Scientist: The target is an FCP1 homology domain-containing protein from a Candidatus Kaiserbacteria bacterium, possibly just one domain of it, and the binder is an 80-residue minibinder.

Target sequence: MKYILDFDRTLLDTKTCYEFIDKDRIGGFATIPEVWEKYNSRDFLYEDVLSWLNTKDIKDLFILTASTPRYGSQASDYQKAKLQSGKFDELVNEIIFMEGLKGNSVAETVQQFSPDETVVFVDDKIEQCLSVKSACPNVFCCLMVRDSSARPEAEPLKDVFIVHSLKEVDAIIEAL

Starting binder: MSEEEKKKKRKEIMERLEKLAEEVQKKVEKAKEEDDEEAAEKLEKLLKIVYLIMGMYSEDNIDSEEAEEAMEEVEEILNQ

In silico complex, binder last:
């Protein structure tokens, strides 16, 4: 089984991370991407992430994260430094940096897998889940809702599972 | 918030960010014309921050509230 995982707000508690960094003003926006020389993104993961990743074969784990070059290199350099600070290249098989909607990128990624392989895509953005489902109807899409106070969409989408943790991803897939 | 409202909000924030980038760029140019290297360097760093916010927001790496807070901080620094 292969897992294609978003990073921000799926694995990384990005809101808490940025509130911490900005609050202290250490590195701030003035030392872009150099802030990640002082901070380690692994320290800001949701509590379930490291234990869950350790239950999987590293060859089955992929991070797929978006950053645009449209406004210069600052955002892409920041994203790379963020991932590198946590040494996520040691925790997953591949980190894929791309821009925009993930449907085509997932389609390309799954081509390297056996046709019989079960593939799970996890992202906190509904538009990404819909993009992947459109391009790859056989991929199981999970919408990650990390904010326990947030209500899910008014109705579950037909082909998208709503999960609140990585353990719930396993429960959904096991129940299939 | 409806999908139409979300799209409108994103457009408004991106337009505000673009205006802020233009404002900072003009101040960089003015500082250089006045041979104020210290001010020009600070303003160039601030411009890179605006471009970072634009990049992160356009990819939904930060949300609208986070983008607005960051813009307000840049504006405060700009007006010091």
């Amino acid at each position: 089984m292969k897992y294609i995982l978003d990073f921000d707000r799926t694995l990384l508690d990005t809101k808490t991370c940025y509130e911490f960094i900005d609050k202290d003003r250490i590195g701030g926006f003035a030392t872009i991407p150099e802030v990640w020389e002082k901070y380690n993104s692994r320290d800001f993961l949701y509590e379930d992430v490291l234990s869950w990743l350790n239950t999987k074969d590293i060859k089955d784990l992929f991070i797929l994260t978006a950053s645009t070059p449209r406004y210069g290199s600052q955002a892409s350099d920041y994203q790379k430094a963020k991932l590198q600070s946590g040494k996520f290249d040691e925790l997953v098989n591949e980190i894929i940096f791309m821009e925009g909607l993930k449907g085509n990128s997932v389609a390309e990624t799954v081509q390297q897998f056996s046709p019989d392989e079960t593939v799970v895509f996890v992202d906190d953005k509904i538009e990404q889940c819909l993009s992947v489902k459109s391009a790859c109807p056989n991929v199981f899409c999970c919408l990650m809702v990390r904010d326990s106070s947030a209500r899910p969409e008014a109705e579950p989408l037909k082909d998208v599972f709503i999960v609140h943790s990585l353990k719930e991803v396993d429960a959904i897939i096991e129940a299939l | 918030m409806s999908e139409e409202e979300k799209k409108k909000k994103r457009k408004e924030i991106m337009e505000r960010l673009e205006k802020l980038a233009e404002e900072v760029q003009k101040k960089v140019e003015k500082a250089k014309e006045e041979d104020d290297e210290e001010a020009a360097e600070k303003l160039e760093k601030l411009l890179k921050i605006v471009y970072l916010i634009m990049g992160m927001y356009s990819e939904d790496n930060i949300d609208s509230e986070e983008a607005e807070e960051a813009m307000e901080e840049v504006e405060e620094i700009l007006n010091q």

What is the site like?

Colleague: It combines helices and loops with a little strand. The target offers aromatics such as Y18, F29, Y71 and Y78, and charges such as R9, K15, D22 and R25. The binder approaches mainly with helices 2 and 3 and the loop between them. All structures and binding outcomes here are predictions from modelling, not measurements.

Scientist: The starting design is our incumbent. Are K48E and M54D, in helix 2, expected to enhance or reduce affinity?

Colleague: Expected to do neither, so the incumbent stays. Position 48 still rests against target Q74 despite the charge reversal. Binder D54 keeps methionine's contact with target Y71 and adds a salt bridge to target R70, perhaps offset by packing lost elsewhere.

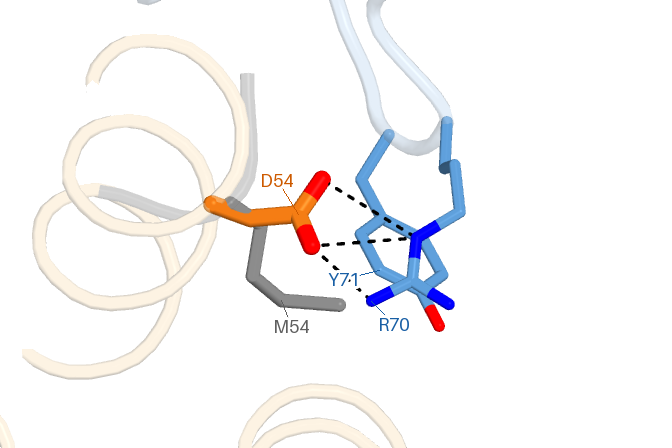
M54D beside target R70 and Y71, with the old side chain gray, the new one orange and target residues blue. In every panel, a dashed line is a polar contact in that particular model; some don't hold up in repeat predictions, and the text doesn't count them.

Scientist: What happens to binding with M56A in helix 2 and D60E in the loop?

Colleague: It likely drops sharply, and the binder has no reliable placement. Binder M56 lies against target Y18 and Y78, which alanine would struggle to reach. Binder D60 makes a backbone hydrogen bond to target R9 and touches target K125. Either edit could be responsible, and both are discarded.

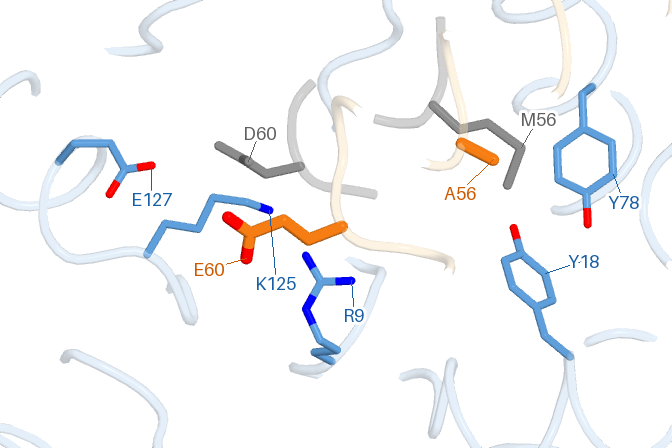
D60E and M56A with target R9, Y18, Y78, K125 and E127.

Scientist: How would you rate E59R in helix 2 with E65V in helix 3?

Colleague: Very harmful, most likely, with no credible complex, so neither is kept. Binder E59 fits against target A66, S67 and T68 and hydrogen-bonds to the backbone of T68 and G100. Arginine is longer and cannot accept those bonds. Binder E65 only grazes target K15, making E59R the likelier cause.

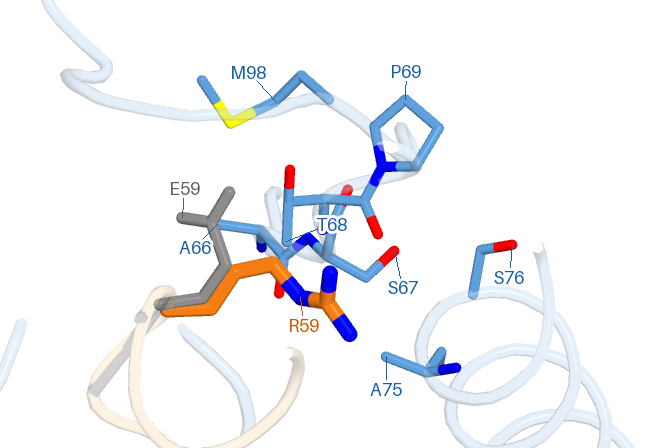
E59R laid onto the earlier design's pose, near target A66, S67 and T68.

Scientist: Do K48G and the helix 3 edit I77V impair binding?

Colleague: No, predicted binding is left intact, and the incumbent stands. Glycine gives up most of the contact with target Q74, suggesting that lysine contributes little there. Position 77 goes from no lasting contact to brushing target I26.

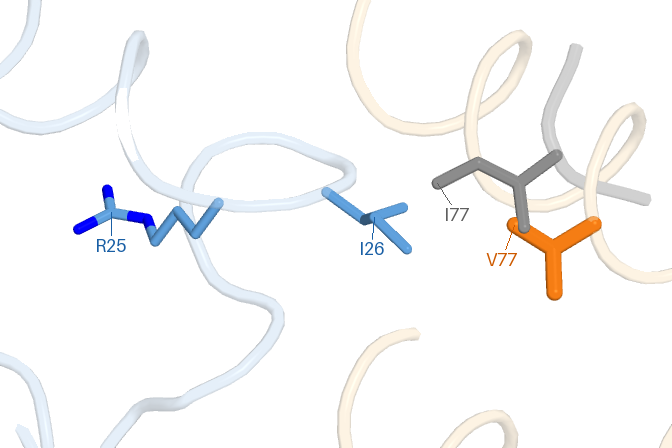
I77V near target R25 and I26.

Scientist: What's your verdict on I53L in helix 2, with E66I and I77V in helix 3?

Colleague: A predicted help, and all three enter the incumbent. Positions 53 and 77 have no stable target contact before or after. Binder E66 skims target R9, K15 and Y18, while isoleucine skims only Y18. A nonpolar neighbor may suit that ring, but the contacts don't really explain the gain.

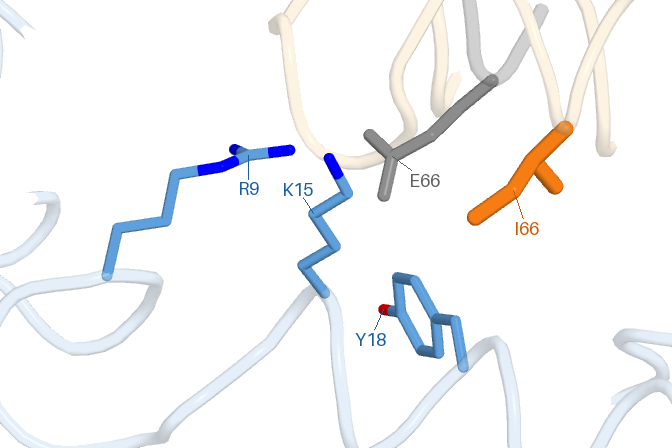
E66I with target R9, K15 and Y18.

Scientist: Should G55S in helix 2 and N61P in the loop raise or lower affinity?

Colleague: They are expected to lower it greatly, leaving no dependable pose, so both are dropped. Binder G55 sits close to target T68, Y71 and A75, where even serine may crowd. Binder N61 lightly touches target D8, R9, T14, A66 and Q79, and proline would restrict the loop and remove hydrogen-bond donors. Either could be the cause.

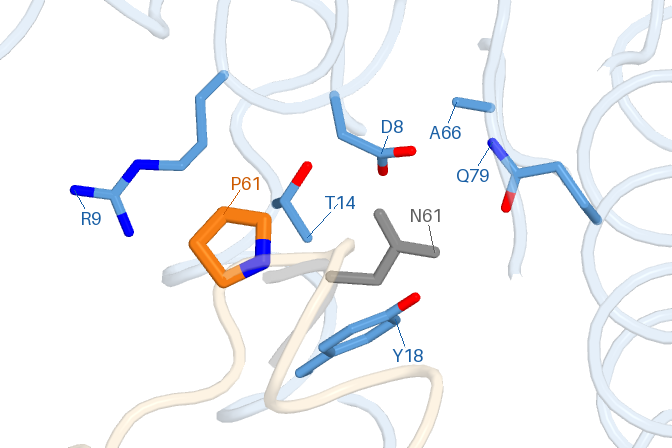
N61P among target D8, R9, T14, Y18, A66 and Q79.

Scientist: What happens to binding with K48G and Y51V, both in helix 2?

Colleague: It likely falls a long way, and the incumbent stays. Position 48 loses target Q74. Valine still meets target Y71, as tyrosine does, but the binder shifts and its M14 and M54 lose that ring. Since K48G is tolerated in an earlier round, I suspect valine, which is short and less suited to helices.

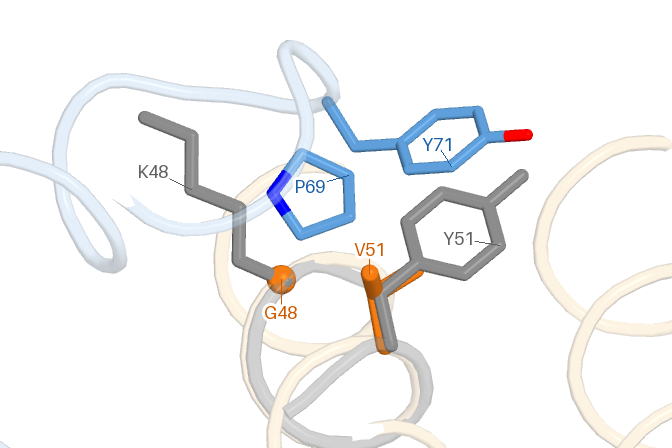
Y51V and K48G near target P69 and Y71, with the old binder laid onto the new pose.

Scientist: Rate E65D and E73D, both in helix 3.

Colleague: Beneficial, most likely, and both are carried forward. Position 65 goes from no regular contact to a salt bridge with target K15, though it also nears target E19. Position 73 keeps its bridge to target R25 and its acidic neighbor, target D22. Binder D63 also gains a bridge to target R9. The added charge pairs plausibly explain the gain.

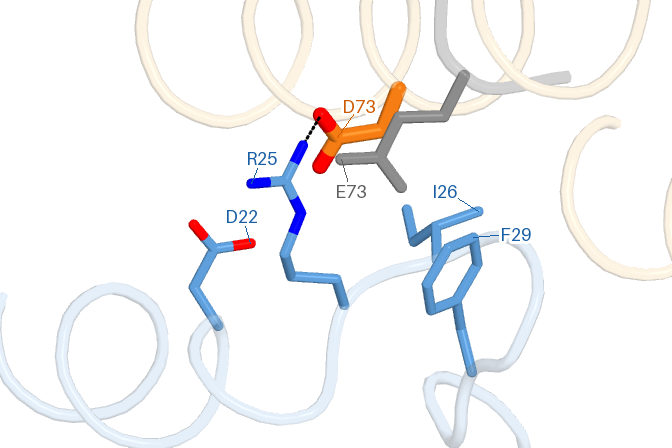
E73D with target D22, R25, I26 and F29.

Scientist: Do S2T and E3F, at the binder's N-terminus, impair binding?

Colleague: No, modelled binding is about the same, and neither is adopted. Neither position holds a contact with the target before or after, so the new aromatic ring has no steady partner.

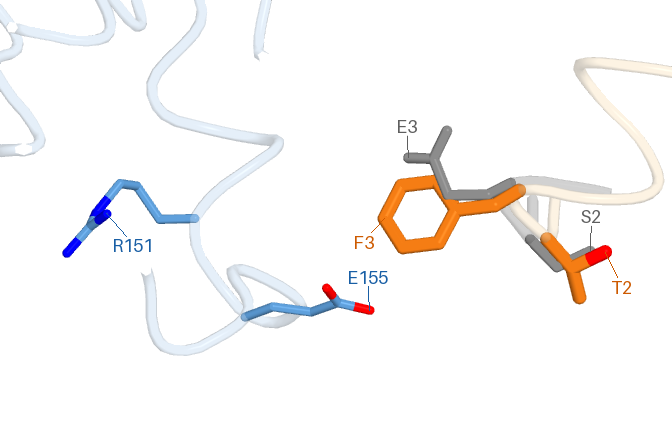
E3F and S2T with target R151 and E155.

Scientist: Are Y51M, D60E and N61Q together a help, a hindrance or neither?

Colleague: A major hindrance in the prediction, so the incumbent remains. Position 51 keeps touching target Y71. Binder E60 loses aspartate's salt bridge to target R9, as does binder D63. Binder Q61 trades target D8 and a hydrogen bond to the A66 backbone for target Y18 and Q79. The loop may need its shorter side chains, though no edit is isolated.

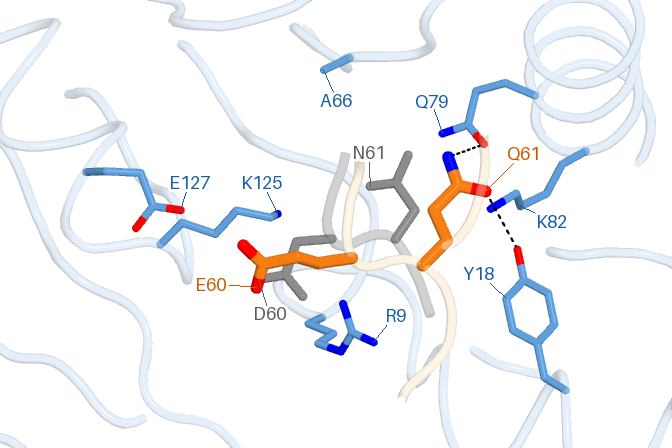
N61Q and D60E with target R9, Y18, A66, Q79 and K125.

Scientist: Are G55M and E59S expected to enhance or reduce affinity?

Colleague: Expected to reduce it severely, with no trustworthy pose, and both are set aside. Methionine adds bulk where glycine lies near target T68, Y71 and A75. Serine is probably too short to make glutamate's bonds to the target backbone at T68 and G100.

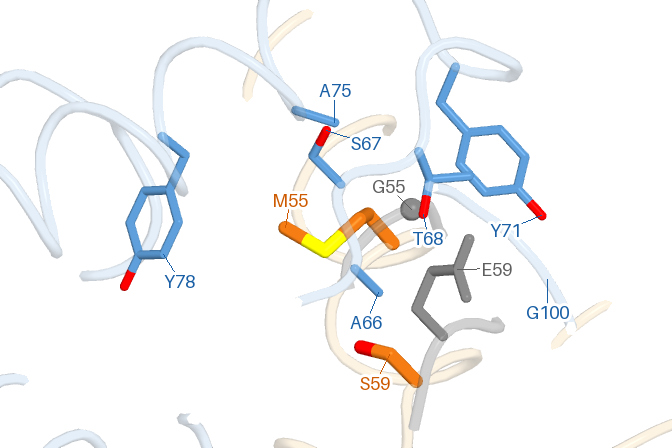
E59S and G55M with target A66, S67, T68, Y71, A75 and G100.

Scientist: What happens to binding with E59P and I66L?

Colleague: It likely goes far down, so the incumbent holds. Binder L66 packs against target Y18 more fully than isoleucine does, but proline loses all of glutamate's contacts, including the hydrogen bonds to the target backbone. Proline also disrupts helices, so it is the stronger suspect.

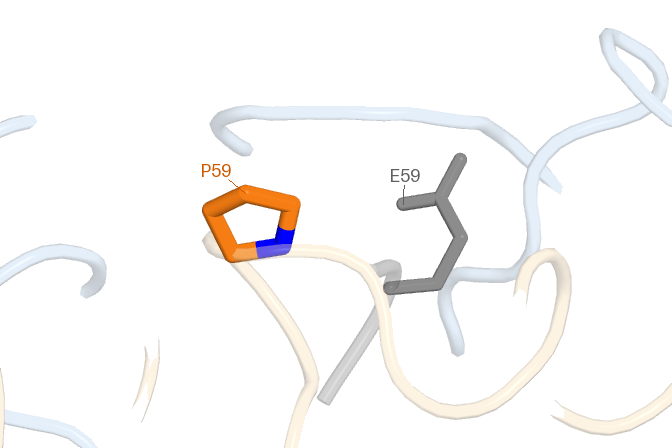
E59P, with the old binder laid onto the new pose and no target residue drawn.

Scientist: How do you rate E3Q in helix 1, K42L in helix 2 and D65L in helix 3?

Colleague: Harmful, most likely, and none is kept. Positions 3 and 42 stay out of contact. Leucine at 65 gives up the salt bridge to target K15, and binder D63 loses its bridge to target R9. Both pairs arrive with E65D and E73D, which suggests that they contribute.

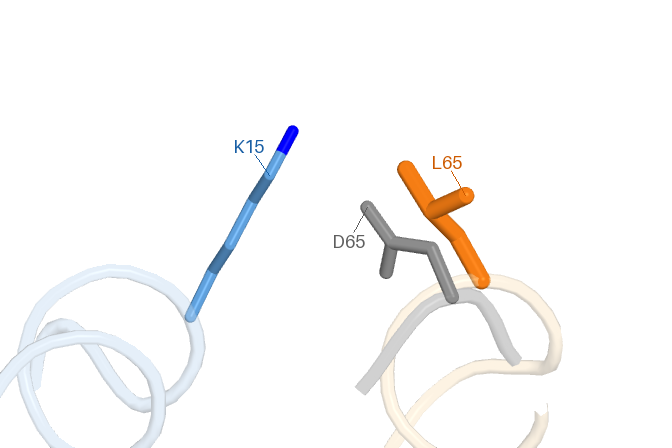
D65L beside target K15.

Scientist: Do E3L and the helix 2 edit I49V impair binding?

Colleague: No, they are predicted to improve it, and both join the incumbent. Position 3 still has no persistent contact. Position 49 moves from target I26 to F29, and binder D60 is no longer close to target D124. Better nonpolar fit or less repulsion could explain it, but I can't separate the edits.

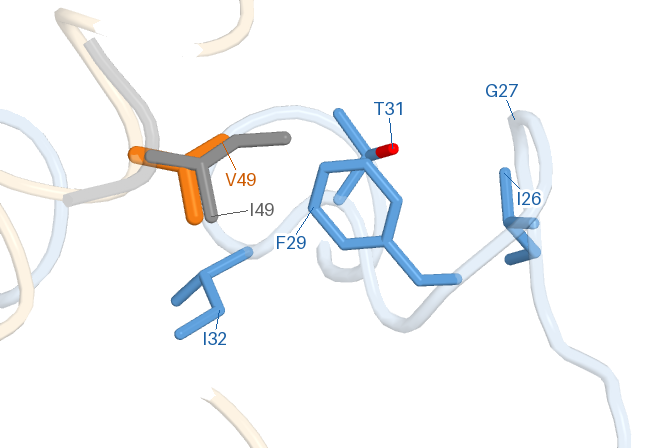
I49V with target I26, G27, F29, T31 and I32.

Scientist: What's your verdict on V24T in helix 1 with Y51L?

Colleague: Neither help nor hindrance in the model, so the incumbent is unchanged. Position 24 stays off the interface. Leucine only brushes target Y71 and Q74, whereas tyrosine packs against Y71. An aromatic ring therefore seems optional at 51, and valine's trouble may lie in its shape.

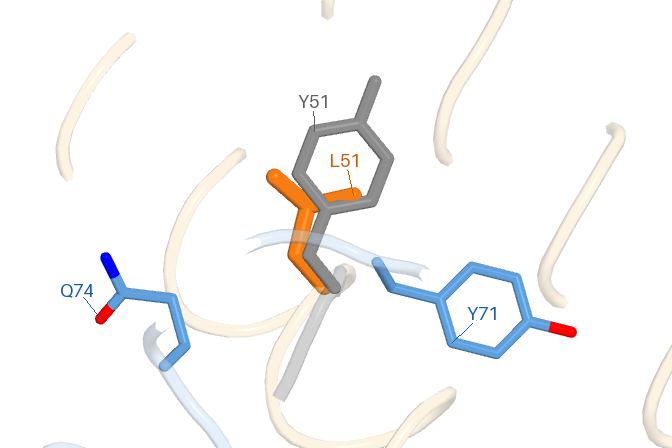
Y51L with target Y71 and Q74.

Scientist: Should L52E and L53H, in helix 2, enhance or reduce affinity?

Colleague: Expected to do neither, and they are not carried forward. Binder L52 contacts target I32, Q74, A75 and Y78, while glutamate meets F29 and Q74. Binder H53 newly reaches target F29. The pose shifts, bringing helix 1 against target K125, E127 and L143, which may compensate for the lost packing.

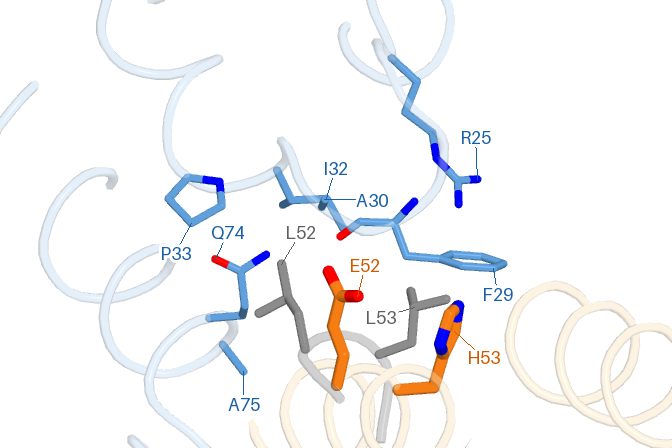
L52E and L53H with target F29, I32, Q74 and A75.

Scientist: What happens to binding with I62F in the loop and D73N in helix 3?

Colleague: It likely goes up, giving a new incumbent. Position 62 leaves target Y18 and sets its larger ring against target T14, T31 and Y78. Asparagine at 73 loses contact with target F29 and swaps the R25 salt bridge for a hydrogen bond, but removes a negative charge beside target D22. Fuller packing and reduced repulsion may both contribute.

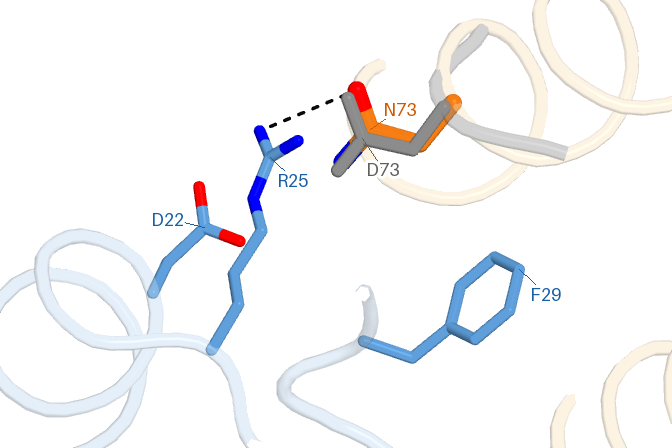
D73N with target D22, R25 and F29.

Scientist: How would you rate K48F with I66Q?

Colleague: Strongly harmful, most likely, with no convincing placement, so both are dropped. Binder K48 rests on target Q74, and binder I66 on target Y18. Glutamine may weaken the latter contact, though the starting design docks with glutamate there. Position 48 tolerates glutamate and glycine in earlier rounds, so phenylalanine's bulk may be the problem.

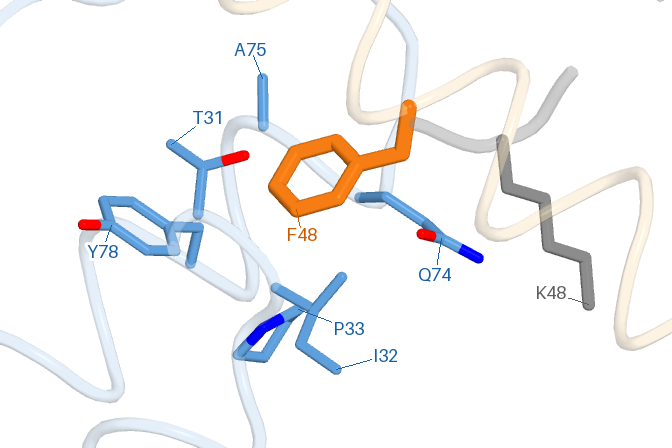
K48F with target T31, I32, P33, Q74, A75 and Y78.

Scientist: Which design comes out best overall?

Colleague: The incumbent carrying E3L, I49V, I53L, I62F, E65D, E66I, D73N and I77V. It is predicted to bind far better than the start, with a confidently modelled interface.

Final binder: MSLEEKKKKRKEIMERLEKLAEEVQKKVEKAKEEDDEEAAEKLEKLLKVVYLLMGMYSEDNFDSDIAEEAMENVEEVLNQ

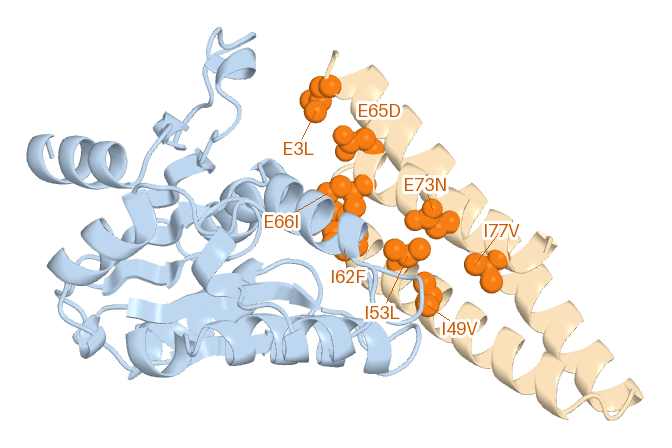
The final complex, with the target pale blue, the binder pale orange and side chains that differ from the start as orange spheres.

Scientist: So what does this target want from a binder?

Colleague: The predictions favor keeping the end of helix 2 and the adjoining loop closely fitted. That means glycine at binder position 55, methionine at 56 against target Y78, and glutamate at 59 bonding to the target backbone at T68 and G100. Short polar side chains follow, with binder D60 and D63 pairing with target R9, and binder N61 bonding to the target's A66 backbone.

Around that center, they favor binder F62 against target T14, T31 and Y78, binder V49 on target F29, and binder I66 on target Y18. Aspartate suits position 65, opposite target K15, and neutral asparagine suits 73, between target R25 and D22. Positions 51 to 54 are more forgiving.

They argue against replacing binder G55, M56 or E59, lengthening 60 or 61, or putting proline in that stretch, and probably against valine at 51, leucine at 65 and phenylalanine at 48. Because every round combines edits, these preferences for individual positions remain inferences.